# Antibody Fv variants against a cyanobacterial nucleotidyl transferase domain protein

The target is a polymerase nucleotidyl transferase domain-containing protein from Cyanobacteriota.

Target sequence: MLRWPEPHQVLRQVETWAAEQAARVPSLERVAVFGSYGRGQAGVGSDLDLLLIDAHASGSQQERLLLWPLERLPLSCDALVLTPAEHSALLAEGSRFAGELRRDVRWVWPRRS

Starting Fv, numbered sequentially along each chain: VH: QVQLQESGPGLVKPSETLSLTCTVSGFSGDSYIWHWVRQAPGKGLEWLGVIFFSEKTKYNTPFTSRLTISVDTSKNQFSLKLSSVTAADTAVYYCARLEPGEGGHWGQGTLVTVSS VL: EIVLTQSPDFQSVTPKEKVTITCRASQSVSKTLHWYQQKPDQSPKLLIKHASYSVSGIPSRFSGSGSGTDFTLTINSLEAEDAATYYCQQTFNFPFTFGQGTKLEIK

Co-folded model of the target and the binder:
């Protein structure tokens, strides 16, 4: 890439991508960014970290990722795919990661209902 | 709680444009994804296309040159226009919401007959 | 485009019997395959989502299974009201496609 995309352009592309995935996979409930994009600190070279809440997710994270075409996003992307129950349990643990996730998560899809 | 209702002329002449509107009630969000599906008499279901809140559309391959799906958010409506119709376009037309949550929401359907 | 082929096209069945309808995809659709019921003069109604998940308000006699290319809808103990046409739908890739339908009639 000769020019790194603006963070807001990346977030709009994530939102559009998420809507397309929700049409494909009706059990997808929410999509967020976290990490540097969630903190508003994304810059040149930043990776995209996604959180997907899928009511019917099952299997390992590697198996879950086969359903989601992350390569269509504009940046190198990692994703964490959780059921609603798994997400709630994670946040209830009180771990350092749970605390960081609560602070850093920015929900990008669906838009505010 | 979401309700969809198709409306438009039930009779369209060959070569003209079929135009339908779907009115949505019980929905207040802005992350909408609206579909059109049709069913010719005695035949199966055929997905026509979708419009997203970004106004991006995706159309089924045979319709890419004739189909336009659009939205009017001020009226909570989305519409279908199919140009250059023939008798083969005679069908019941459904608007639908297929995402996310408790399952799909379909309109009741409206029969459009293409005849001279 | 992903083609879905249902079997059988038509079946005449006796109440209380078990009914099995199959859907075969021309390529893998993972689990993003859904089943609809359509009664005469009605809109399609979602029965099973994501291959095997129940939908609120749908009787428990309906179940689904499968992944990849081979999917099954099962009706345990058929009731007279189940006379309808059944369609599978894939949403793995655009364009979305439906199977040709399976019509069930009561003997």
């Amino acid at each position: 890439m000769l020019r790194w995309p603006e963070p807001h352009q990346v977030l709009r592309q994530v939102e559009t991508w998420a809507a397309e995935q929700a049409a494909r996979v009706p059990s997808l409930e929410r999509v967020a960014v976290f990490g540097s994009y969630g903190r508003g600190q994304a810059g040149v070279g930043s990776d995209l970290d996604l959180l997907l809440i899928d009511a019917h997710a099952s299997g390992s994270q590697q198996e879950r990722l086969l359903l989601w075409p992350l390569e269509r996003l504009p940046l190198s992307c990692d994703a964490l795919v959780l059921t609603p129950a798994e997400h709630s349990a994670l946040l209830a643990e009180g771990s350092r990661f749970a605390g960081e996730l609560r602070r850093d998560v920015r929900w990008v899809w669906p838009r505010r209902s | 709680q979401v309700q969809l209702q198709e409306s438009g002329p039930g009779l369209v002449k060959p070569s003209e444009t079929l135009s339908l509107t779907c009115t949505v009630s019980g929905f207040s969000g802005d992350s909408y994804i609206w579909h059109w599906v049709r069913q010719a008499p005695g035949k199966g279901l055929e997905w026509l296309g979708v419009i997203f809140f970004s106004e991006k559309t995706k159309y089924n391959t045979p319709f890419t040159s004739r189909l336009t799906i659009s939205v009017d958010t001020s009226k909570n409506q989305f519409s279908l226009k199919l140009s250059s119709v023939t008798a083969a376009d005679t069908a019941v037309y459904y608007c639908a919401r297929l995402e996310p949550g408790e399952g799909g929401h379909w309109g009741q359907g409206t029969l459009v007959t293409v005849s001279s | 485009e992903i083609v879905l082929t249902q079997s059988p096209d038509f079946q005449s069945v006796t109440p209380k019997e078990k009914v099995t309808i199959t859907c075969r995809a021309s390529q893998s659709v993972s689990k993003t395959l859904h089943w609809y019921q359509q009664k005469p003069d009605q809109s399609p109604k979602l029965l099973i989502k994501h291959a095997s998940y129940s939908v609120s308000g749908i009787p428990s006699r309906f179940s689904g299974s499968g992944s990849g290319t081979d999917f099954t809808l099962t009706i345990n103990s058929l009731e007279a009201e189940d006379a309808a046409t059944y369609y599978c739908q894939q949403t793995f890739n655009f364009p979305f496609t439906f199977g040709q339908g399976t019509k069930l009639e009561i003997k």

All structures and outcomes here come from computed predictions of the interface, not from measurements of binding.

## Mutant 1

With VH p.Phe53Trp and VH p.Glu99Tyr, predicted affinity falls far below that of the starting Fv, the initial reference. In the reference, VH Phe53 in CDR-H2 lies against target Glu15, Ala19, Trp109 and Arg111, and VH Glu99 in CDR-H3 meets target Ala23. The mutant cannot be placed reliably, so crowding by the larger rings is only a possible cause.

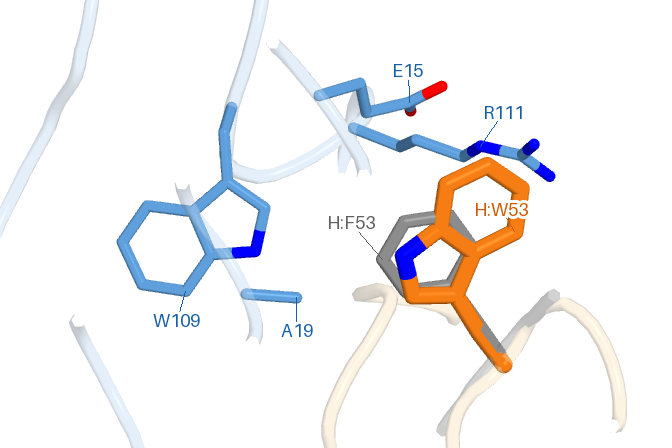
VH p.Phe53Trp is overlaid on the reference pose beside target Glu15, Ala19, Trp109 and Arg111, with the old side chain gray, the new one orange and the target blue. Throughout, dashed lines are the polar contacts of just the one model drawn; the text follows the consensus of the predictions, so the two can differ.

## Mutant 2

The combination of VH p.Ser31Leu and VH p.Phe52Ile scores far below the reference. VH Ser31 in CDR-H1 normally hydrogen-bonds to the backbone of target Arg111, while VH Phe52 in CDR-H2 covers target Ala19, Glu20 and Ala23 on a helix. Losing a small polar residue or a flat ring could spoil this fit, but the mutant's pose is too uncertain to tell.

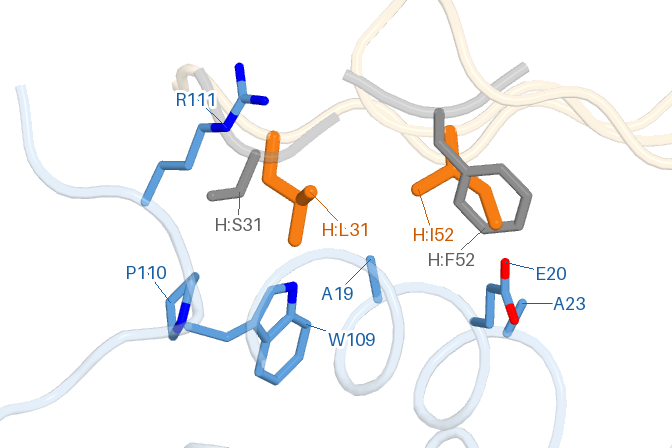
VH p.Ser31Leu and VH p.Phe52Ile are shown with target Ala19, Glu20, Ala23 and Trp109 to Arg111.

## Mutant 3

An Fv carrying VH p.Phe52Pro and VH p.Lys56Glu is expected to be a much weaker binder. Proline removes the ring that rests on the target helix, and glutamate reverses the charge of a salt bridge to target Glu20. Lost packing and repulsion are plausible causes, although no dependable complex emerges.

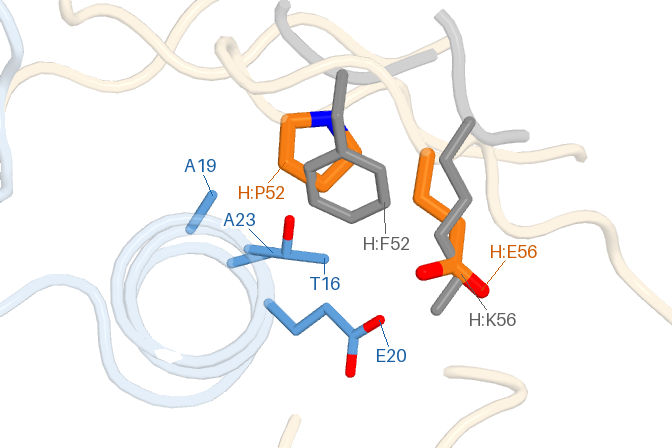
VH p.Phe52Pro and VH p.Lys56Glu appear with target Thr16, Ala19, Glu20 and Ala23.

## Mutant 4

With VH p.Pro100Val and VL p.Thr32Val, predicted affinity rises, and both substitutions enter the reference. The local contacts do not explain the gain. VH Val100 gives up the proline's faint contacts with target Pro26, Leu28 and Trp109. In CDR-L1, VL Val32 only grazes target Arg24, Val25 and Leu67, whereas threonine rests on Val25. Elsewhere, VL His50 gains a hydrogen bond to the backbone of target Ser27, which may contribute.

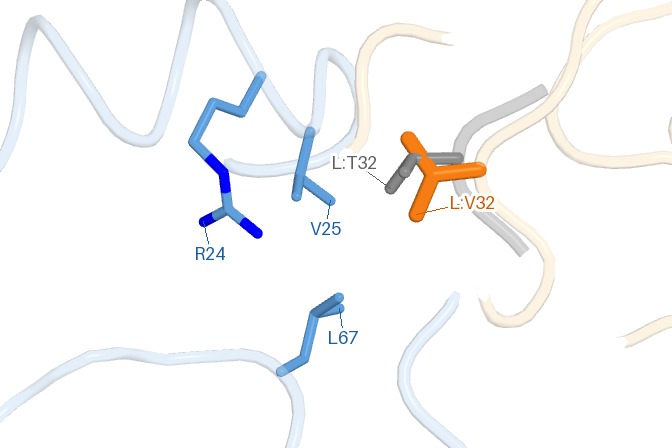
VL p.Thr32Val is shown beside target Arg24, Val25 and Leu67.

## Mutant 5

VL p.Val32Gln and VL p.His50Ser leave predicted affinity essentially unchanged, and the reference stays. VL Gln32 settles against target Val25. In CDR-L2, VL Ser50 merely brushes target His56, losing the histidine's packing on target Val25 and Ser27 and its hydrogen bond. The gain and loss may offset each other.

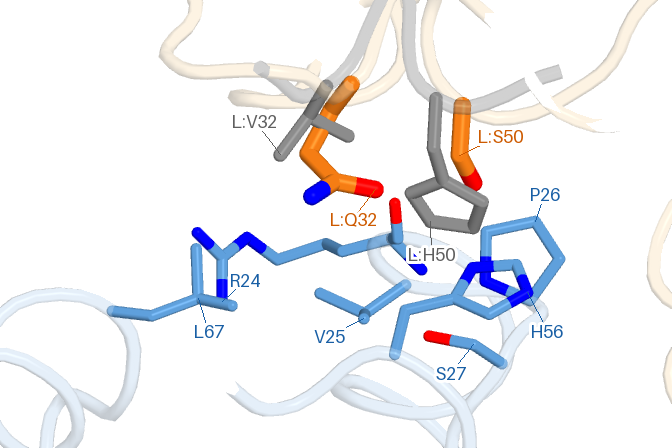
VL p.Val32Gln and VL p.His50Ser appear with target Arg24 to Ser27, His56 and Leu67.

## Mutant 6

The mutant with VH p.Glu99Met and VL p.Tyr53His scores far below the reference. The replaced residues contact target Ala23 and His56, respectively, and no trustworthy pose shows what their successors do. Mutant 1 also replaces VH Glu99, hinting that this residue matters, though neither mutant isolates it.

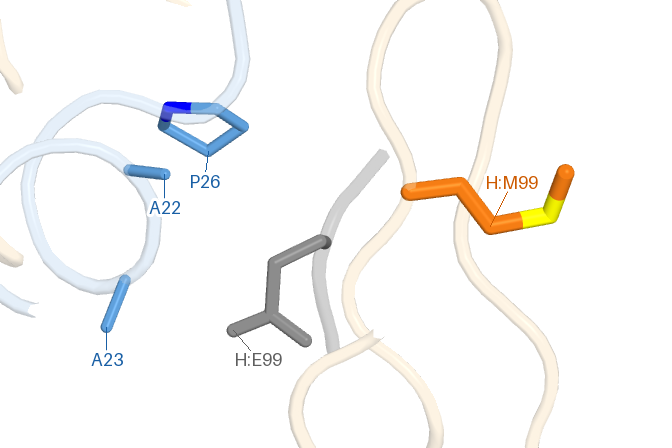
VH p.Glu99Met is shown beside target Ala22, Ala23 and Pro26.

## Mutant 7

VH p.Val100Pro and VH p.Gly104Tyr together raise predicted affinity, making this the new reference. Neither outgoing CDR-H3 residue holds a steady contact. The restored proline now lies against target Trp109 and Pro110, while the tyrosine hydrogen-bonds to the backbone of target Ala23 and leans on target Pro26. VH Leu98 also gains contact with target Ala22. A more fully engaged loop probably explains the rise, but neither substitution can be credited alone.

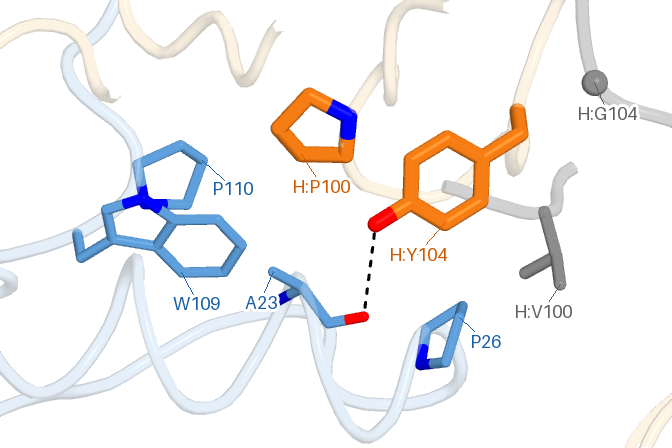
VH p.Val100Pro and VH p.Gly104Tyr appear with target Ala23, Pro26, Trp109 and Pro110, with the previous binder overlaid on the new pose.

## Mutant 8

Predicted affinity falls sharply with VH p.Asp30Trp and VL p.Phe94Tyr. In the reference, VH Asp30 in CDR-H1 contacts target Arg111, and VL Phe94 in CDR-L3 lies against target Arg24. A bulky neutral ring may suit the arginine-rich target loop less well than a small acid, but without a reliable pose the cause remains open.

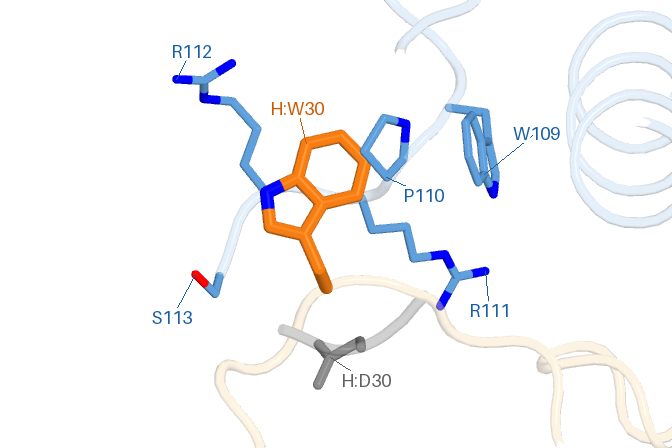
VH p.Asp30Trp is overlaid on the reference pose beside target Trp109 to Ser113.

## Mutant 9

An Fv with VH p.Ser54Asn and VL p.Phe92Tyr scores about level with the reference and is not carried forward. VH Asn54 turns a marginal contact with target Thr16 into a hydrogen bond, which may only repay the cost of displacing water. VL Tyr92 keeps both the phenylalanine's packing on target Leu67 and its main-chain hydrogen bond to target Arg24.

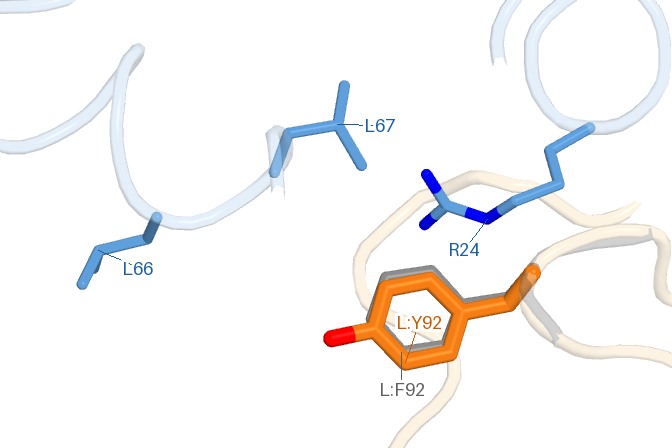
VL p.Phe92Tyr is shown beside target Arg24, Leu66 and Leu67.

## Mutant 10

With VH p.Ser28Met and VL p.Tyr53His, the Fv is expected to be a weaker binder. VH Met28 loses the serine's slight contact with target Ser113. VL His53 stays against target His56 and adds a hydrogen bond to it, so the contacts offer no clear reason for the decline.

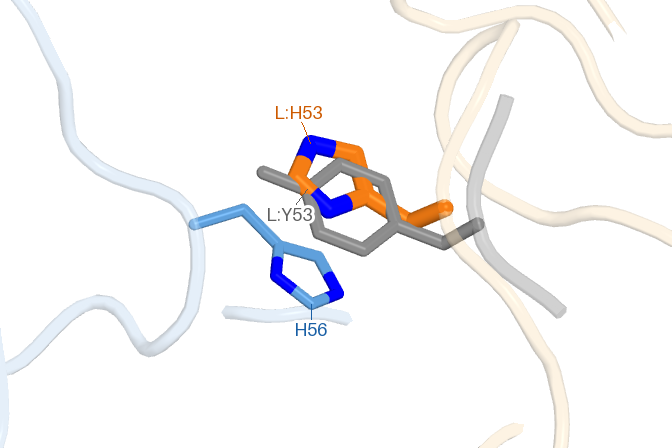
VL p.Tyr53His is shown beside target His56.

## Mutant 11

The CDR-L3 pair VL p.Thr91Gln and VL p.Phe92Arg scores far below the reference. VL Gln91 hydrogen-bonds to the target backbone at Ala23 instead of Arg24 and reaches target Pro26. VL Arg92 keeps its main-chain hydrogen bond but leaves target Leu67 and brings a positive charge close to target Arg24. Repulsion and lost hydrophobic packing probably contribute, as may the shifted bond.

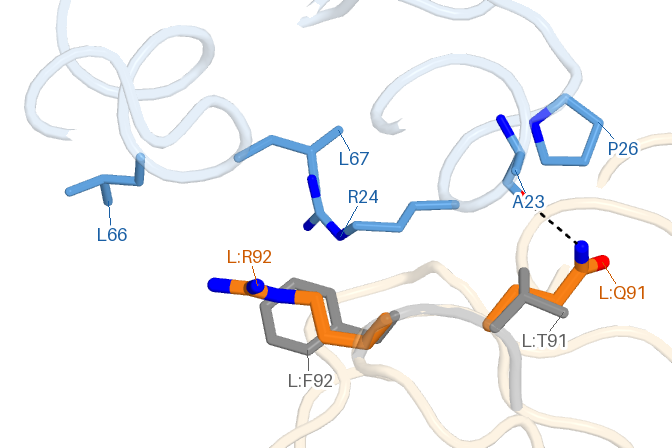
VL p.Thr91Gln and VL p.Phe92Arg appear with target Ala23, Arg24, Pro26, Leu66 and Leu67.

## Mutant 12

VH p.Asp30Trp and VH p.Ser31Trp cause a large fall in predicted affinity. Neither tryptophan holds a steady contact, so the original packing on target Pro110 and Arg111 disappears, along with the serine's hydrogen bond to the target backbone. Taken with mutant 8, this suggests that large rings fit poorly in this part of CDR-H1.

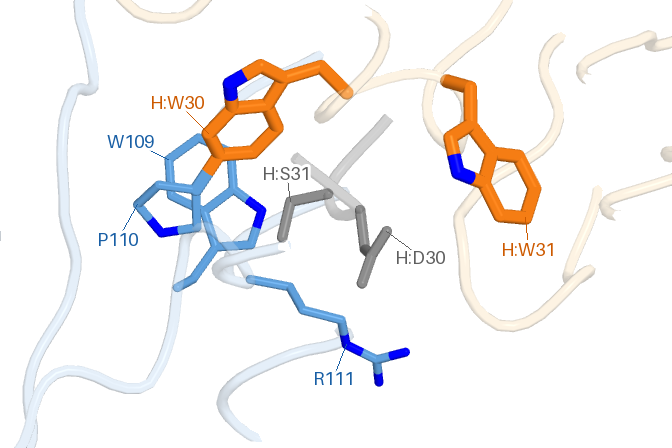
VH p.Asp30Trp and VH p.Ser31Trp appear with target Trp109 to Arg111, with the reference overlaid on the new pose.

## Mutant 13

The mutant with VH p.Lys56His and VH p.Leu98Phe is expected to be a stronger binder and becomes the reference. VH His56 replaces the salt bridge to target Glu20 with a hydrogen bond, and VH Phe98 presents a broader surface to the leucine's partners, target Ala22 and Pro26. Elsewhere, VH Asp30 gains a main-chain hydrogen bond to target Arg111, VH Ile33 reaches target Trp109 and VH Phe53 reaches target Thr16, although VH Ser31 leaves target Pro110. The pair may therefore seat VH better as a whole.

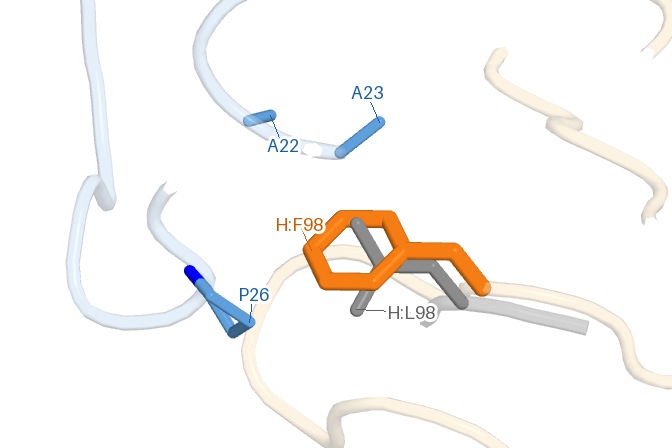
VH p.Leu98Phe is shown beside target Ala22, Ala23 and Pro26.

## Mutant 14

Predicted affinity falls with VH p.Asp30Glu and VL p.Phe94Ile. VH Glu30 touches target Arg111 but lacks the aspartate's main-chain hydrogen bond to it and its salt bridge to target Arg112. VL Ile94 loses contact with target Arg24. Acid length may matter at the first site, and an aromatic face, a good partner for arginine, at the second.

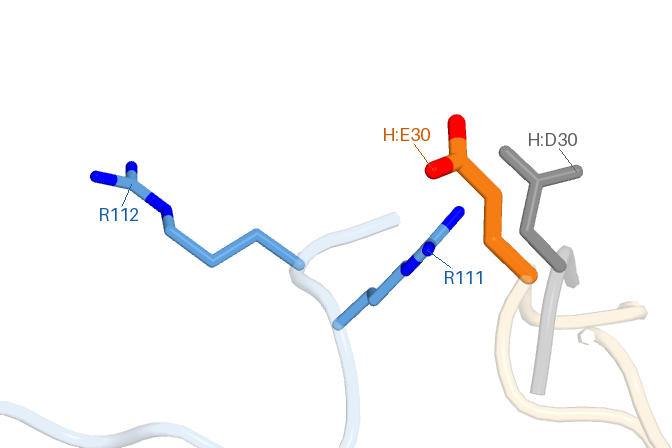
VH p.Asp30Glu is shown beside target Arg111 and Arg112.

## Mutant 15

With VL p.Val32Glu and VL p.Thr91Met, the Fv scores far below the reference. VL Glu32 still meets target Val25, placing a charge against a nonpolar residue. VL Met91 contacts target Arg24 and Pro26 but loses the threonine's hydrogen bond to the Arg24 backbone, as in mutant 11. Either change could be costly, and VH Asp30 also loses its bond to target Arg111.

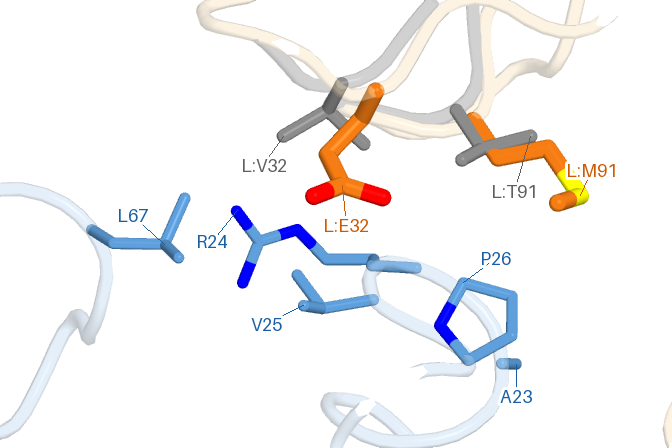
VL p.Val32Glu and VL p.Thr91Met appear with target Ala23 to Pro26 and Leu67.

## Mutant 16

VH p.Phe52Lys and VH p.Phe98Met lower predicted affinity steeply. The Fv adopts a different pose, in which VH Lys52 forms a salt bridge with target Glu71 and hydrogen-bonds to the backbone of target Leu65 and Trp68, while VH Met98 has no stable partner. Removing both rings probably releases the target helix, and the new polar contacts do not appear to compensate.

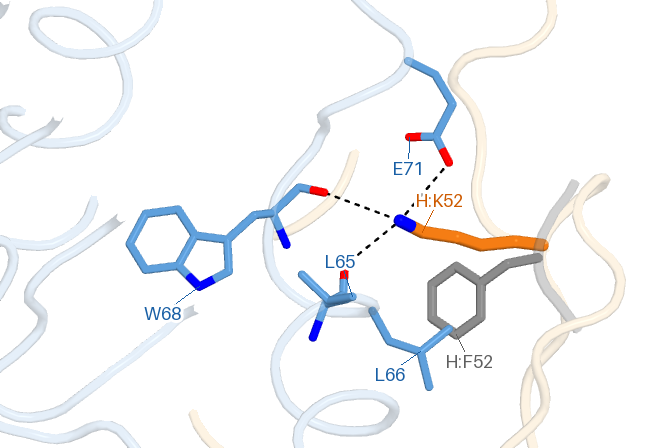
VH p.Phe52Lys appears with target Leu65, Leu66, Trp68 and Glu71, with the reference overlaid on the new pose.

## Mutant 17

An Fv carrying VH p.Phe52Trp and VL p.Tyr53Thr is expected to be a far weaker binder. VH Trp52 gains a hydrogen bond to the backbone of target Ala19 but no longer covers target Ala23. VL Thr53 still contacts target His56 and adds a hydrogen bond. The three neighbouring contacts gained in mutant 13 disappear, suggesting that the larger ring unsettles VH, though loss of the VL tyrosine may also count.

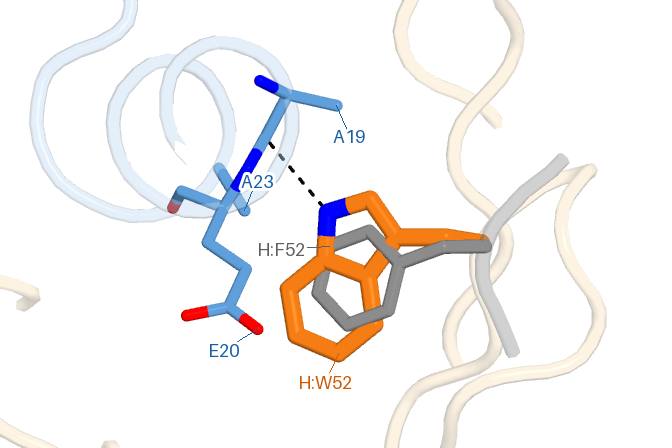
VH p.Phe52Trp is shown beside target Ala19, Glu20 and Ala23.

## Final design and target preferences

Mutant 13 is the best design, scoring far above the start with a confidently modelled interface. It carries VH p.Lys56His, VH p.Leu98Phe, VH p.Gly104Tyr and VL p.Thr32Val.

Final Fv: VH: QVQLQESGPGLVKPSETLSLTCTVSGFSGDSYIWHWVRQAPGKGLEWLGVIFFSEHTKYNTPFTSRLTISVDTSKNQFSLKLSSVTAADTAVYYCARFEPGEGYHWGQGTLVTVSS VL: EIVLTQSPDFQSVTPKEKVTITCRASQSVSKVLHWYQQKPDQSPKLLIKHASYSVSGIPSRFSGSGSGTDFTLTINSLEAEDAATYYCQQTFNFPFTFGQGTKLEIK

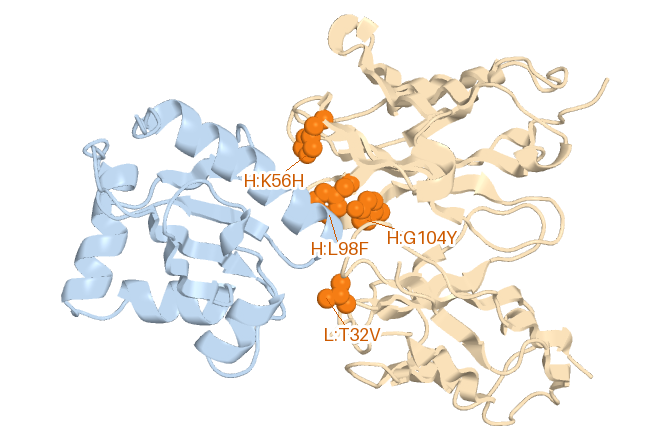
The final complex shows the target in pale blue and the Fv in pale orange, with side chains that differ from the start as orange spheres.

The predictions favor aromatic cover of the target helix from Glu15 to Arg24, supplied by VH Phe52, Phe53 and Phe98 and by VL Phe94 and Phe96. They also favor side chains that hydrogen-bond to the target backbone: VH Ser31 to Arg111, VH Tyr104 to Ala23 and VL Thr91 to Arg24. Around this core, the best design pairs a short acid at VH 30 with target Arg112, a hydrogen-bond donor at VH 56 with target Glu20, and rings at VL 53 and VL 92 with target His56 and Leu67.

Because substitutions come in pairs, preferences at single positions remain inferences. The predictions argue against replacing VH Phe52, VH Glu99 or VL Thr91, adding bulk at VH 30 or VH 31, and placing like charges beside target Glu20 or Arg24. An added hydrogen bond does not reliably raise predicted affinity, especially when established packing is lost.